# Nanobody mutations against a Suppressor of fused-like protein

The target was a Suppressor of fused-like domain-containing protein from Flavobacteriales.

Target sequence: MDLQSYQSTYNKKQAVGALFIEDALKKIYPNATPNFYSPHVLSFEGGEDALDGVAIYRTDHYDHLISYGMSHLYYNEEAISGEYSKWGFEFSFRVKPSAKDHGEDPFWAINVLQNLGRFVYETKIYFDEFQFMPLGGTIRQDTDNDIVGIIFIKDPELGEIETPHGKVKFLQIIGINSSTLKSLENEPSYPHIKAVVQEIKQNNPQFICVV

Starting nanobody, numbered sequentially rather than by an antibody scheme: QVQLQESGGGLVQAGGSLTLSCAVSGLTDNINAVGWFRQAPGKEREFVAAINWNSGRTYYTDSVKGRFTISRDNAKNTVFLQMNSLKPEDTAVYYCAAQLLGGIYAPDPLDAYDYWGQGTQVTVSS

Computed backbone of the complex, before any changes:
């Protein structure tokens, strides 16, 4: 998209990048309105949180969290020349509601996304498909769970989208248990990671995290 | 064990172009990303660009976007940094570095990369 087309299509008050993320989710959840959570002070106003928002789409089987802040969210004429929108991705995370949530949205999962985003901004290390990482503890501390690591894949429903600011990949977070993490650490190769993902997919094709 | 060897540095006039190469050898199945860093005299080493080993996706620091291109050859054991529209401010020793799978929790970018080359000098004259 050239600058003139951008200026004629969008105004400076529109969250241009965020609109494209919202539109991608509308294709999957056409009748849903997400609960949207943002920090008190946004990043462009000097806020310390990595993500300016997390949208939560409640379904019959899981809550679907989408991050807003790893890509260029707002009107930005300087961003129209980029192949990838800022970091080039947003996080996608599917979690199963539990009684410990007491009917509320999974704030523990919002915190997971904020921590992962902060890591990227502080280290400049890009996340991508078939990477794994230890979490340094369980993914959710107020339950008795053994999810201590994660794998990233391209979201099987959302994939990658084009925006005026460049491409945005949706990186699905897969929770992994301690035995799986130890196995991957012992042999940290792409063929092994891909095999682990295929094993998980057999019984959990949407990669819903249960904690 | 991964080994990295940079080449292609040299003297170039402002506005000119230069291509750096990073030969990657050893146990390459464990590589997550390869990046370029640079260190100007009296300054800290800074991130320049990175390429994801599996997908080929790239990231650039703001000061080089549109001027530098990181790429990987079809054999996937050599990473290039094509530097165009060079400025005197680009003068530095350029380092190639590799990050391994499963080792990305370090808060400092320099600690997050596990293997480093010896560096190659790029000097941009006015």
């Amino acid at each position: 998209m050239d600058l003139q087309s951008y200026q004629s299509t969008y105004n400076k008050k529109q969250a241009v990048g965020a609109l494209f993320i919202e539109d991608a989710l509308k294709k999957i959840y056409p009748n849903a309105t997400p609960n949207f959570y943002s920090p008190h002070v946004l990043s462009f106003e000097g806020g310390e949180d990595a993500l300016d928002g997390v949208a939560i789409y409640r379904t019959d089987h899981y809550d679907h969290l989408i991050s807003y802040g790893m890509s260029h969210l707002y009107y930005n004429e300087e961003a129209i020349s980029g192949e990838y929108s800022k970091w080039g991705f947003e996080f996608s995370f599917r979690v199963k509601p539990s009684a410990k949530d007491h009917g509320e949205d999974p704030f523990w999962a919002i915190n997971v996304l904020q921590n992962l985003g902060r890591f990227v901004y502080e280290t400049k290390i890009y996340f991508d498909e078939f990477q794994f990482m230890p979490l340094g503890g369980t993914i959710r501390q107020d339950t008795d769970n053994d999810i201590v690591g994660i794998i990233f894949i391209k979201d099987p429903e959302l994939g990658e989208i084009e925006t005026p600011h460049g491409k945005v990949k949706f990186l699905q977070i897969i929770g992994i248990n301690s035995s799986t993490l130890k196995s991957l650490e012992n042999e940290p190769s792409y063929p092994h990671i891909k095999a682990v993902v295929q094993e998980i997919k057999q019984n959990n094709p949407q990669f819903i995290c249960v904690v | 064990q991964v080994q990295l060897q940079e080449s292609g540095g040299g003297l170039v006039q402002a506005g000119g172009s230069l291509t750096l190469s990073c030969a990657v050898s050893g146990l390459t199945d464990n590589i997550n990303a390869v990046g370029w860093f640079r260190q100007a005299p009296g300054k800290e080493r800074e991130f320049v660009a990175a390429i994801n080993w599996n997908s080929g996706r790239t990231y650039y620091t703001d000061s080089v976007k549109g001027r530098f291109t990181i790429s990987r050859d079809n054999a996937k054991n050599t990473v290039f940094l094509q530097m165009n529209s060079l400025k005197p401010e680009d003068t530095a020793v350029y380092y190639c570095a590799a990050q391994l799978l499963g080792g990305i929790y370090a808060p400092d970018p320099l600690d997050a990369y596990d293997y480093w080359g010896q560096g190659t000098q790029v000097t941009v004259s006015s």

All structures and effects on binding were computed, not measured.

## Asparagine 30 to phenylalanine

In the binder's CDR1, Asn30 rested against target Pro188. Introduced into the starting template, phenylalanine produced a predicted gain in binding, and this mutant became the template. The ring covered target Glu187, Pro188 and Ser189, probably suiting that loop by offering more surface. Binder Asp29 gained a backbone hydrogen bond to target Tyr190, while binder Ile31 lost one.

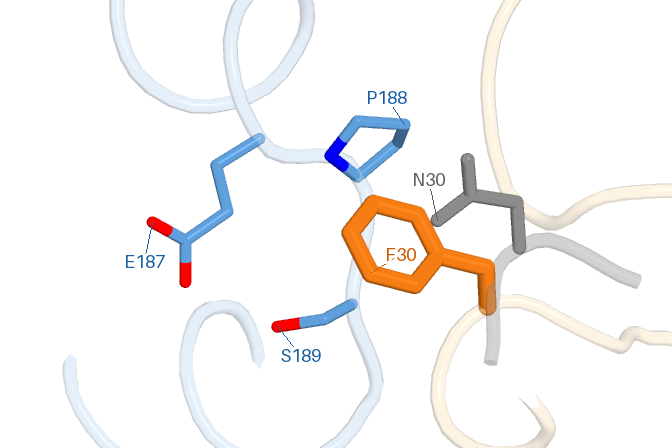
Asparagine 30 (gray) to phenylalanine (orange), with target Glu187, Pro188 and Ser189 in blue. These views use one predicted model apiece and draw its polar contacts as dashes; the discussion ignores those that don't recur across predictions.

## Phenylalanine 30 to valine, tyrosine 59 to phenylalanine

Binder Phe30 covered target residues 187 to 189, and CDR2's Tyr59 met target Tyr126. The double mutant's predicted affinity decreased. Val30 reached only target Pro188, and binder Asp29 lost its contacts, although Phe59 added target Trp87. The smaller CDR1 footprint may have been responsible, but neither mutation was tested alone.

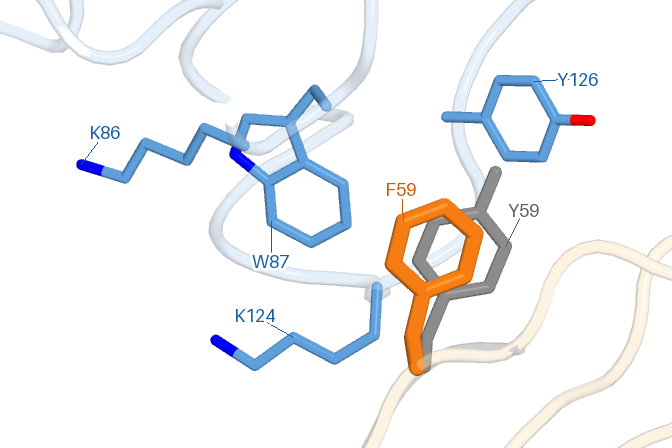
Tyrosine 59 to phenylalanine near target Trp87 and Tyr126, with the old binder overlaid on the new pose.

## Glycine 103 to methionine

Gly103, in CDR3, only grazed target Phe132, Met133 and Pro134. Predicted affinity after the mutation was reduced. Met103 lay against target Phe119, Ile125, Phe127, Gln131 and Met133 and made a backbone hydrogen bond with Phe132. These added contacts did not explain the loss.

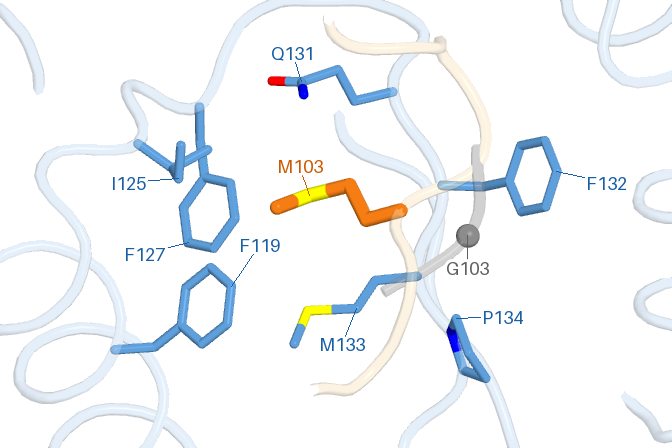
Glycine 103 to methionine, with target Phe119, Ile125, Phe127 and Met133.

## Arginine 57 to valine, alanine 106 to histidine

Binder Arg57 touched target Tyr84 and hydrogen-bonded to the backbone of Lys86 and Trp87, while binder Ala106 skimmed target Thr123 and Ile125. With the template as reference, modelled affinity decreased. Val57 contacted target Tyr84 and Tyr126, and His106 stayed peripheral. Valine's side chain cannot donate hydrogen bonds, a plausible cost that could not be separated from the histidine's effect.

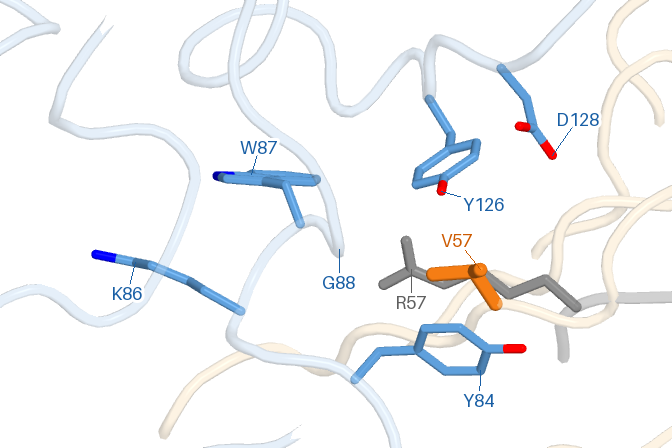
Arginine 57 to valine, with target Tyr84, Lys86, Trp87 and Tyr126.

## Asparagine 32 to leucine, isoleucine 104 to proline

Binder Asn32 touched and hydrogen-bonded to target Gln131, and binder Ile104 brushed target Pro134. Per the model, the pair probably enhanced recognition, and both mutations entered the template. Leu32 still lay against Gln131, while Pro104 had no stable contact. Binder Ile31 regained its bond to target Tyr190, and binder Tyr105 bonded to the backbone of target Phe132. Proline may have stiffened CDR3, though either mutation could have supplied the gain.

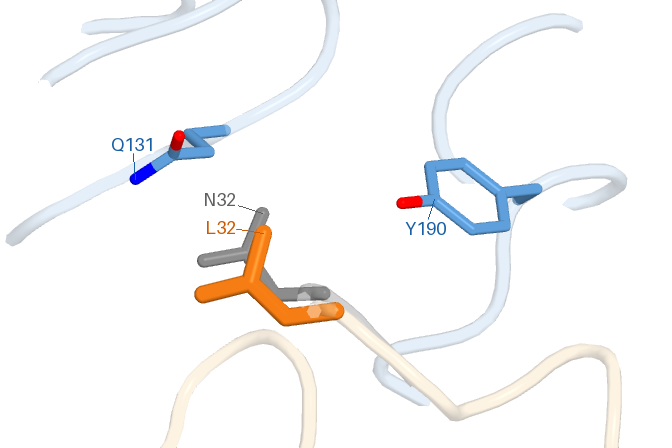
Asparagine 32 to leucine, with target Gln131 and Tyr190.

## Isoleucine 31 to glutamine, arginine 57 to leucine

Binder Ile31 bonded through its backbone to target Tyr190, and binder Arg57 engaged target Tyr84, Tyr126 and the Trp87 backbone. Introduced into the template, the mutations produced a large predicted loss in binding. The complex could not be modelled reliably, leaving the cause open, though leucine lacks arginine's hydrogen-bonding group.

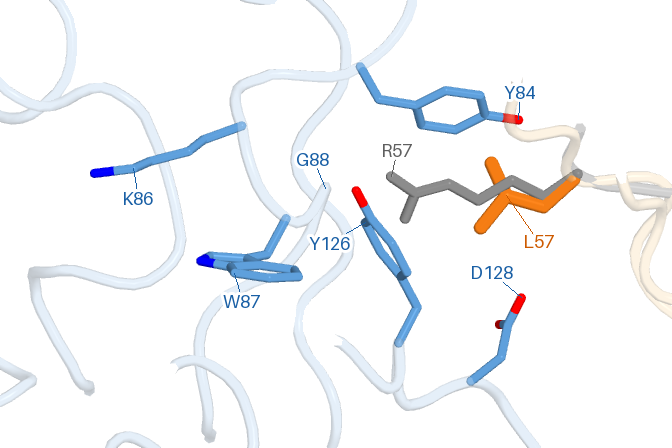
Arginine 57 to leucine, overlaid on the earlier pose near target Tyr84, Trp87 and Tyr126.

## Isoleucine 31 to aspartate, glycine 102 to threonine

Binder Ile31 had its backbone bond to target Tyr190, and CDR3's Gly102 lightly touched target Phe132 and Pro188. This mutant's computed affinity fell sharply. Thr102 bonded to the Pro188 backbone and met target Tyr190 and Ile193, but Asp31 hardly reached Tyr190. The binder shifted and its Asp29 lost hold of target Tyr190 and Pro191, suggesting that the new contacts came at CDR1's expense.

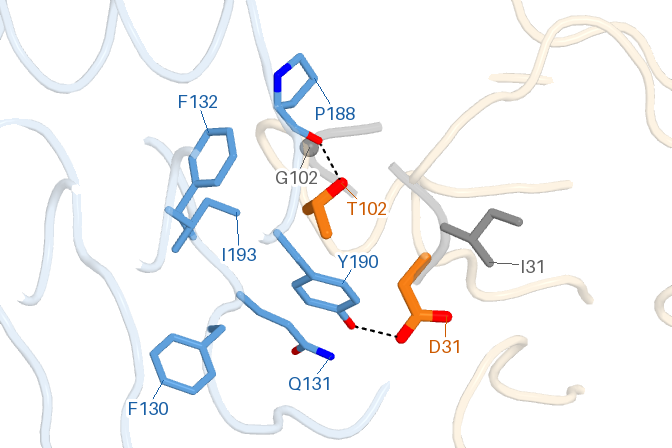
Isoleucine 31 to aspartate and glycine 102 to threonine, with target Pro188, Tyr190 and Ile193.

## Isoleucine 31 to methionine

Binder Ile31 engaged target Tyr190 only through its backbone. Expected affinity after this single mutation was reduced. Met31 found no lasting contact, the pose moved, and binder Asp29 again came away from the target. Isoleucine's branched side chain may have helped to shape CDR1.

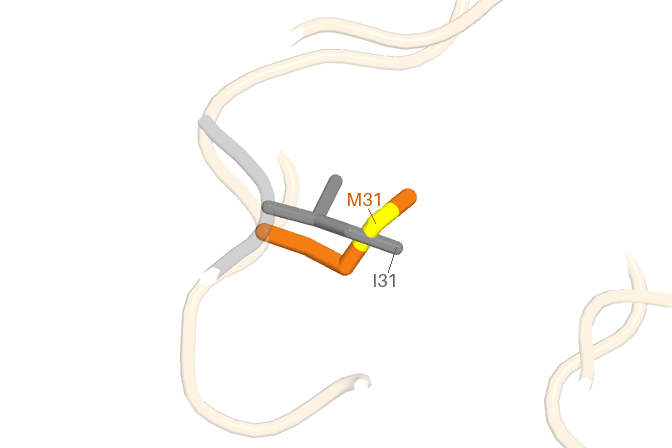
Isoleucine 31 to methionine, with the old binder overlaid on the new pose and no target residue near enough to draw.

## Asparagine 54 to serine

In CDR2, Asn54 leaned on target Tyr190. Relative to the template, predicted affinity decreased greatly. Ser54 still touched Tyr190, so the contacts offered no explanation.

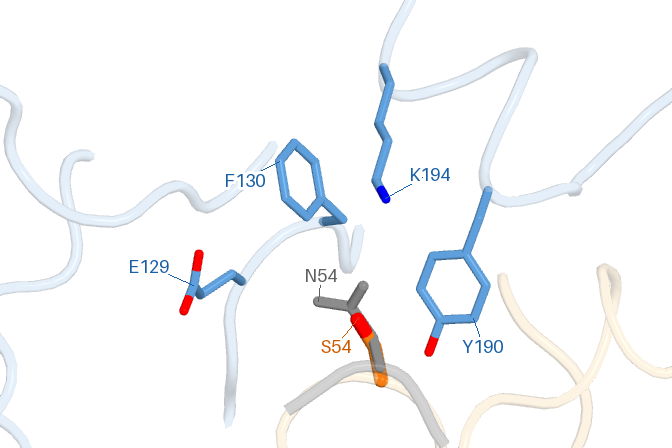
Asparagine 54 to serine, with target Glu129, Phe130, Tyr190 and Lys194.

## Phenylalanine 30 to valine, alanine 106 to proline

Binder Phe30 spanned target Glu187 to Ser189, and binder Ala106 sat at the edge of target Thr123 and Ile125. Per the model, these mutations probably impaired recognition. Val30 kept only Ser189, and Pro106 remained as marginal as alanine. Both mutants carrying Val30 had thus lost ground, consistent with this target loop preferring a broad ring.

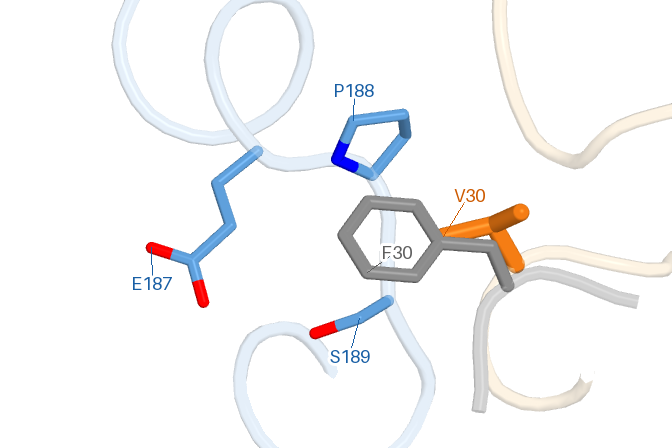
Phenylalanine 30 to valine, with target Glu187, Pro188 and Ser189.

## Isoleucine 31 to tryptophan

The template's Ile31 made a backbone bond to target Tyr190. Introducing tryptophan produced a large loss in modelled binding. Trp31 scarcely met Tyr190, and the displaced binder lost its Asp29 contacts and the bond from its Ser55 to target Asp128. As with the other replacements here, a disturbed CDR1 shape was a plausible cause.

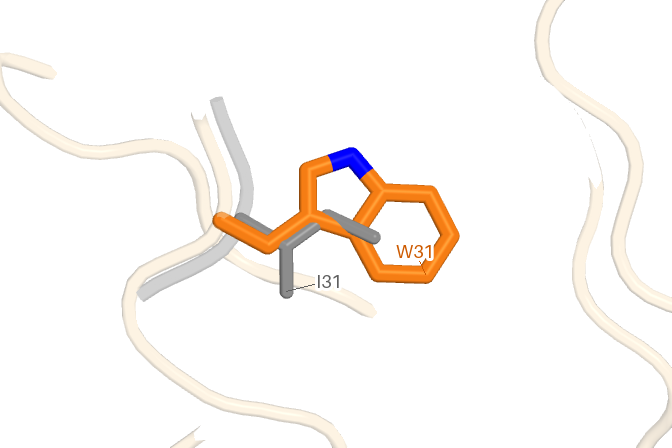
Isoleucine 31 to tryptophan, with the old binder superposed on the new pose and no target residue in drawing range.

## Leucine 32 to phenylalanine

Binder Leu32 sat against target Gln131. The mutant's predicted affinity dropped steeply. Phe32 additionally reached target Phe127 and Asp128, but the pose changed, breaking binder Ile31's bond to target Tyr190 and binder Leu101's contact with target Pro188. The ring was probably too bulky for a site that had accepted asparagine and leucine.

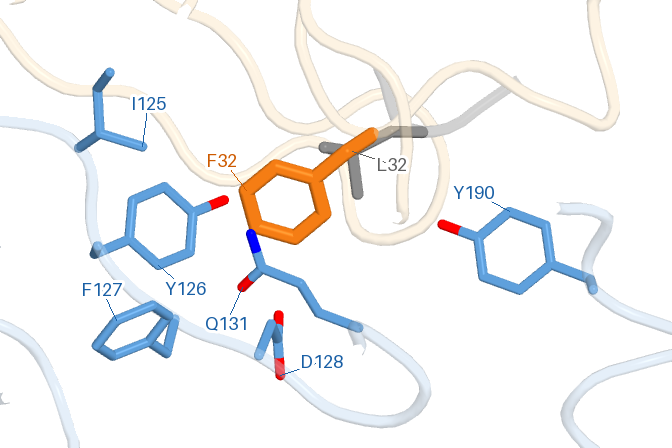
Leucine 32 to phenylalanine, with target Phe127, Asp128 and Gln131.

## Glycine 102 to serine

Binder Gly102 made glancing contact with target Phe132 and Pro188. Computed affinity after the mutation was greatly reduced, and no dependable pose emerged. Since serine is small, the loop may have needed backbone angles that only glycine adopts easily.

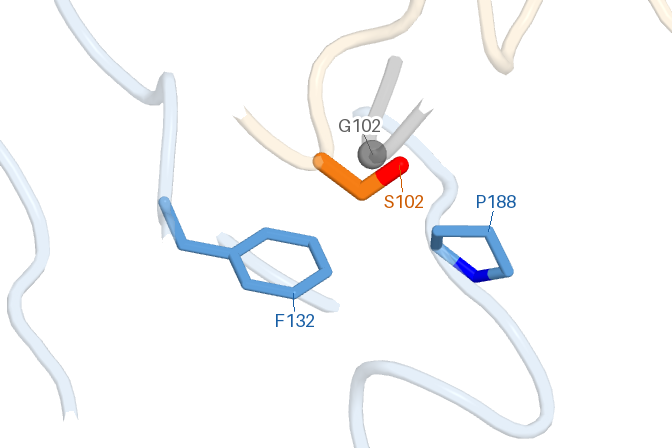
Glycine 102 to serine, with target Phe132 and Pro188.

## Aspartate 29 to serine

Binder Asp29 shared a backbone hydrogen bond with target Tyr190 and rested on Pro191. Compared with the template, expected affinity decreased sharply, and the binder could not be placed with confidence. Serine could have made the same backbone bond, so aspartate's charge or shape probably mattered.

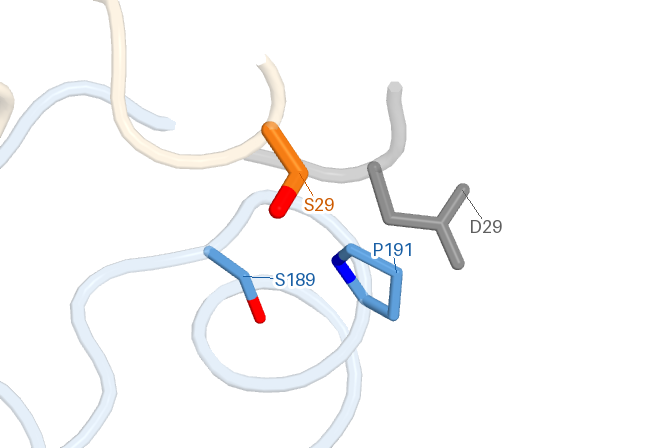
Aspartate 29 to serine, with target Ser189 and Pro191.

## Arginine 57 to methionine, glycine 102 to valine

Binder Arg57 contacted target Tyr84, Tyr126 and the Trp87 backbone, while binder Gly102 grazed target Phe132 and Pro188. According to the model, the pair probably impaired recognition. Met57 kept both tyrosines but lost the hydrogen bond, Val102 pressed against Phe132 and Pro188, and the pose shifted. Either mutation could have hurt. The loss was milder than with Ser102, arguing against size alone as the problem at that position.

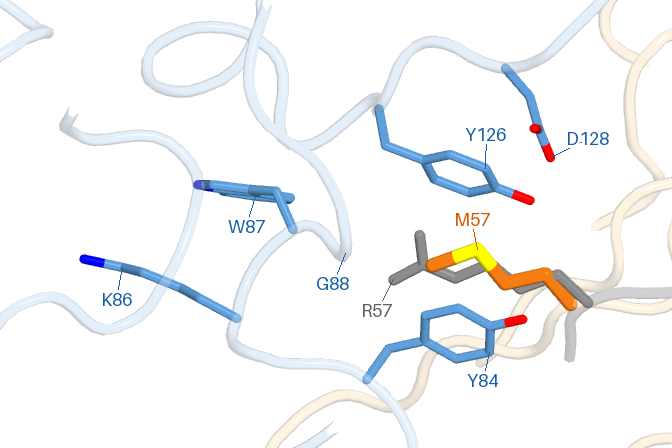
Arginine 57 to methionine, with target Tyr84, Trp87 and Tyr126.

## Glycine 102 to tryptophan

Binder Gly102 lay just within reach of target Phe132 and Pro188. Placed in the template, tryptophan produced a large predicted loss in binding. There was no reliable pose to inspect, but the result again suggested that CDR3 depended on glycine's flexibility here.

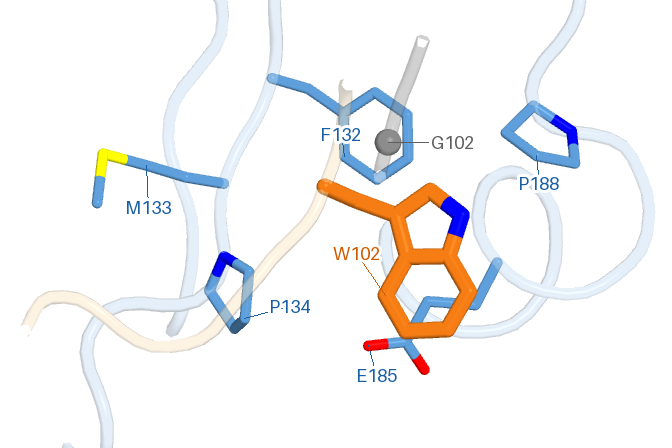
Glycine 102 to tryptophan, with target Phe132, Pro134 and Pro188.

## Alanine 106 to serine, proline 109 to glycine

In CDR3, Ala106 brushed target Thr123 and Ile125, and Pro109 had no persistent contact. The mutant's predicted affinity increased greatly, and it became the template. Ser106 only skimmed Ile125, and Gly109 made no stable contact. Elsewhere, binder Asn54 and Thr58 gained hydrogen bonds to target Lys194 and Glu83, respectively. Binder Pro104 replaced binder Tyr105 against target Ile125, and binder Ile31 lost its backbone bond. A looser CDR3 may have let the interface resettle, though neither mutation was isolated.

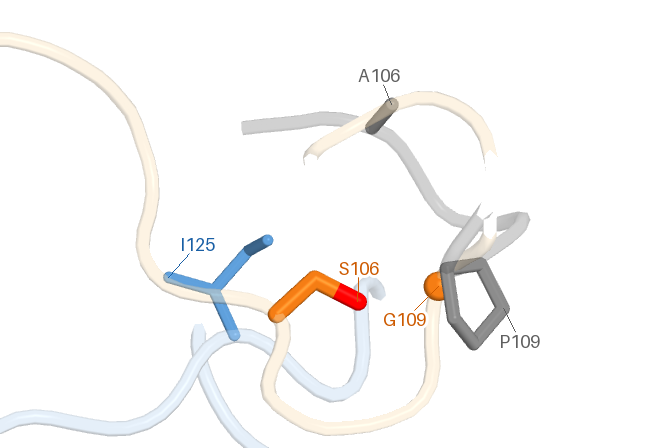
Alanine 106 to serine and proline 109 to glycine near target Ile125, with the old binder overlaid on the new pose.

## The resulting design

That mutant was the best overall, with predicted binding far better than the starting nanobody's. It carried Phe30, Leu32, Pro104, Ser106 and Gly109.

Final sequence: QVQLQESGGGLVQAGGSLTLSCAVSGLTDFILAVGWFRQAPGKEREFVAAINWNSGRTYYTDSVKGRFTISRDNAKNTVFLQMNSLKPEDTAVYYCAAQLLGGPYSPDGLDAYDYWGQGTQVTVSS

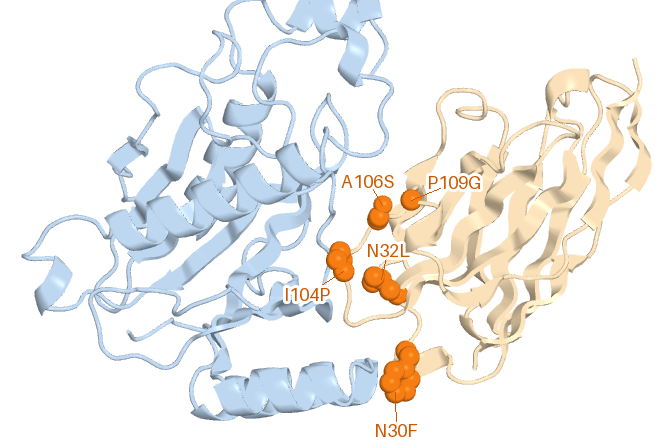
The final complex, with the target in pale blue, the binder in pale orange and mutated side chains as orange spheres.

The predictions favored a binder that gripped target residues 187 to 194 with aspartate at 29, an aromatic ring at 30, asparagine at 54 and leucine at 101. Around target Tyr126, the best design placed its Tyr59, Tyr105 and Pro107, along with Arg57, which combined packing with a hydrogen bond to the target's backbone. Small hydroxyl side chains at binder positions 55 and 58 served target Asp128 and Glu83, and a medium-sized residue at 32 suited target Gln131.

The predictions also favored binder residues that seemed to shape the loops: Ile31, Gly102, Gly103 and the pair of Ser106 and Gly109. They argued against shrinking positions 29, 30 or 54, putting a ring at 32, making 57 purely hydrophobic, or replacing Ile31, Gly102 or Gly103, even where the new side chain touched more of the target.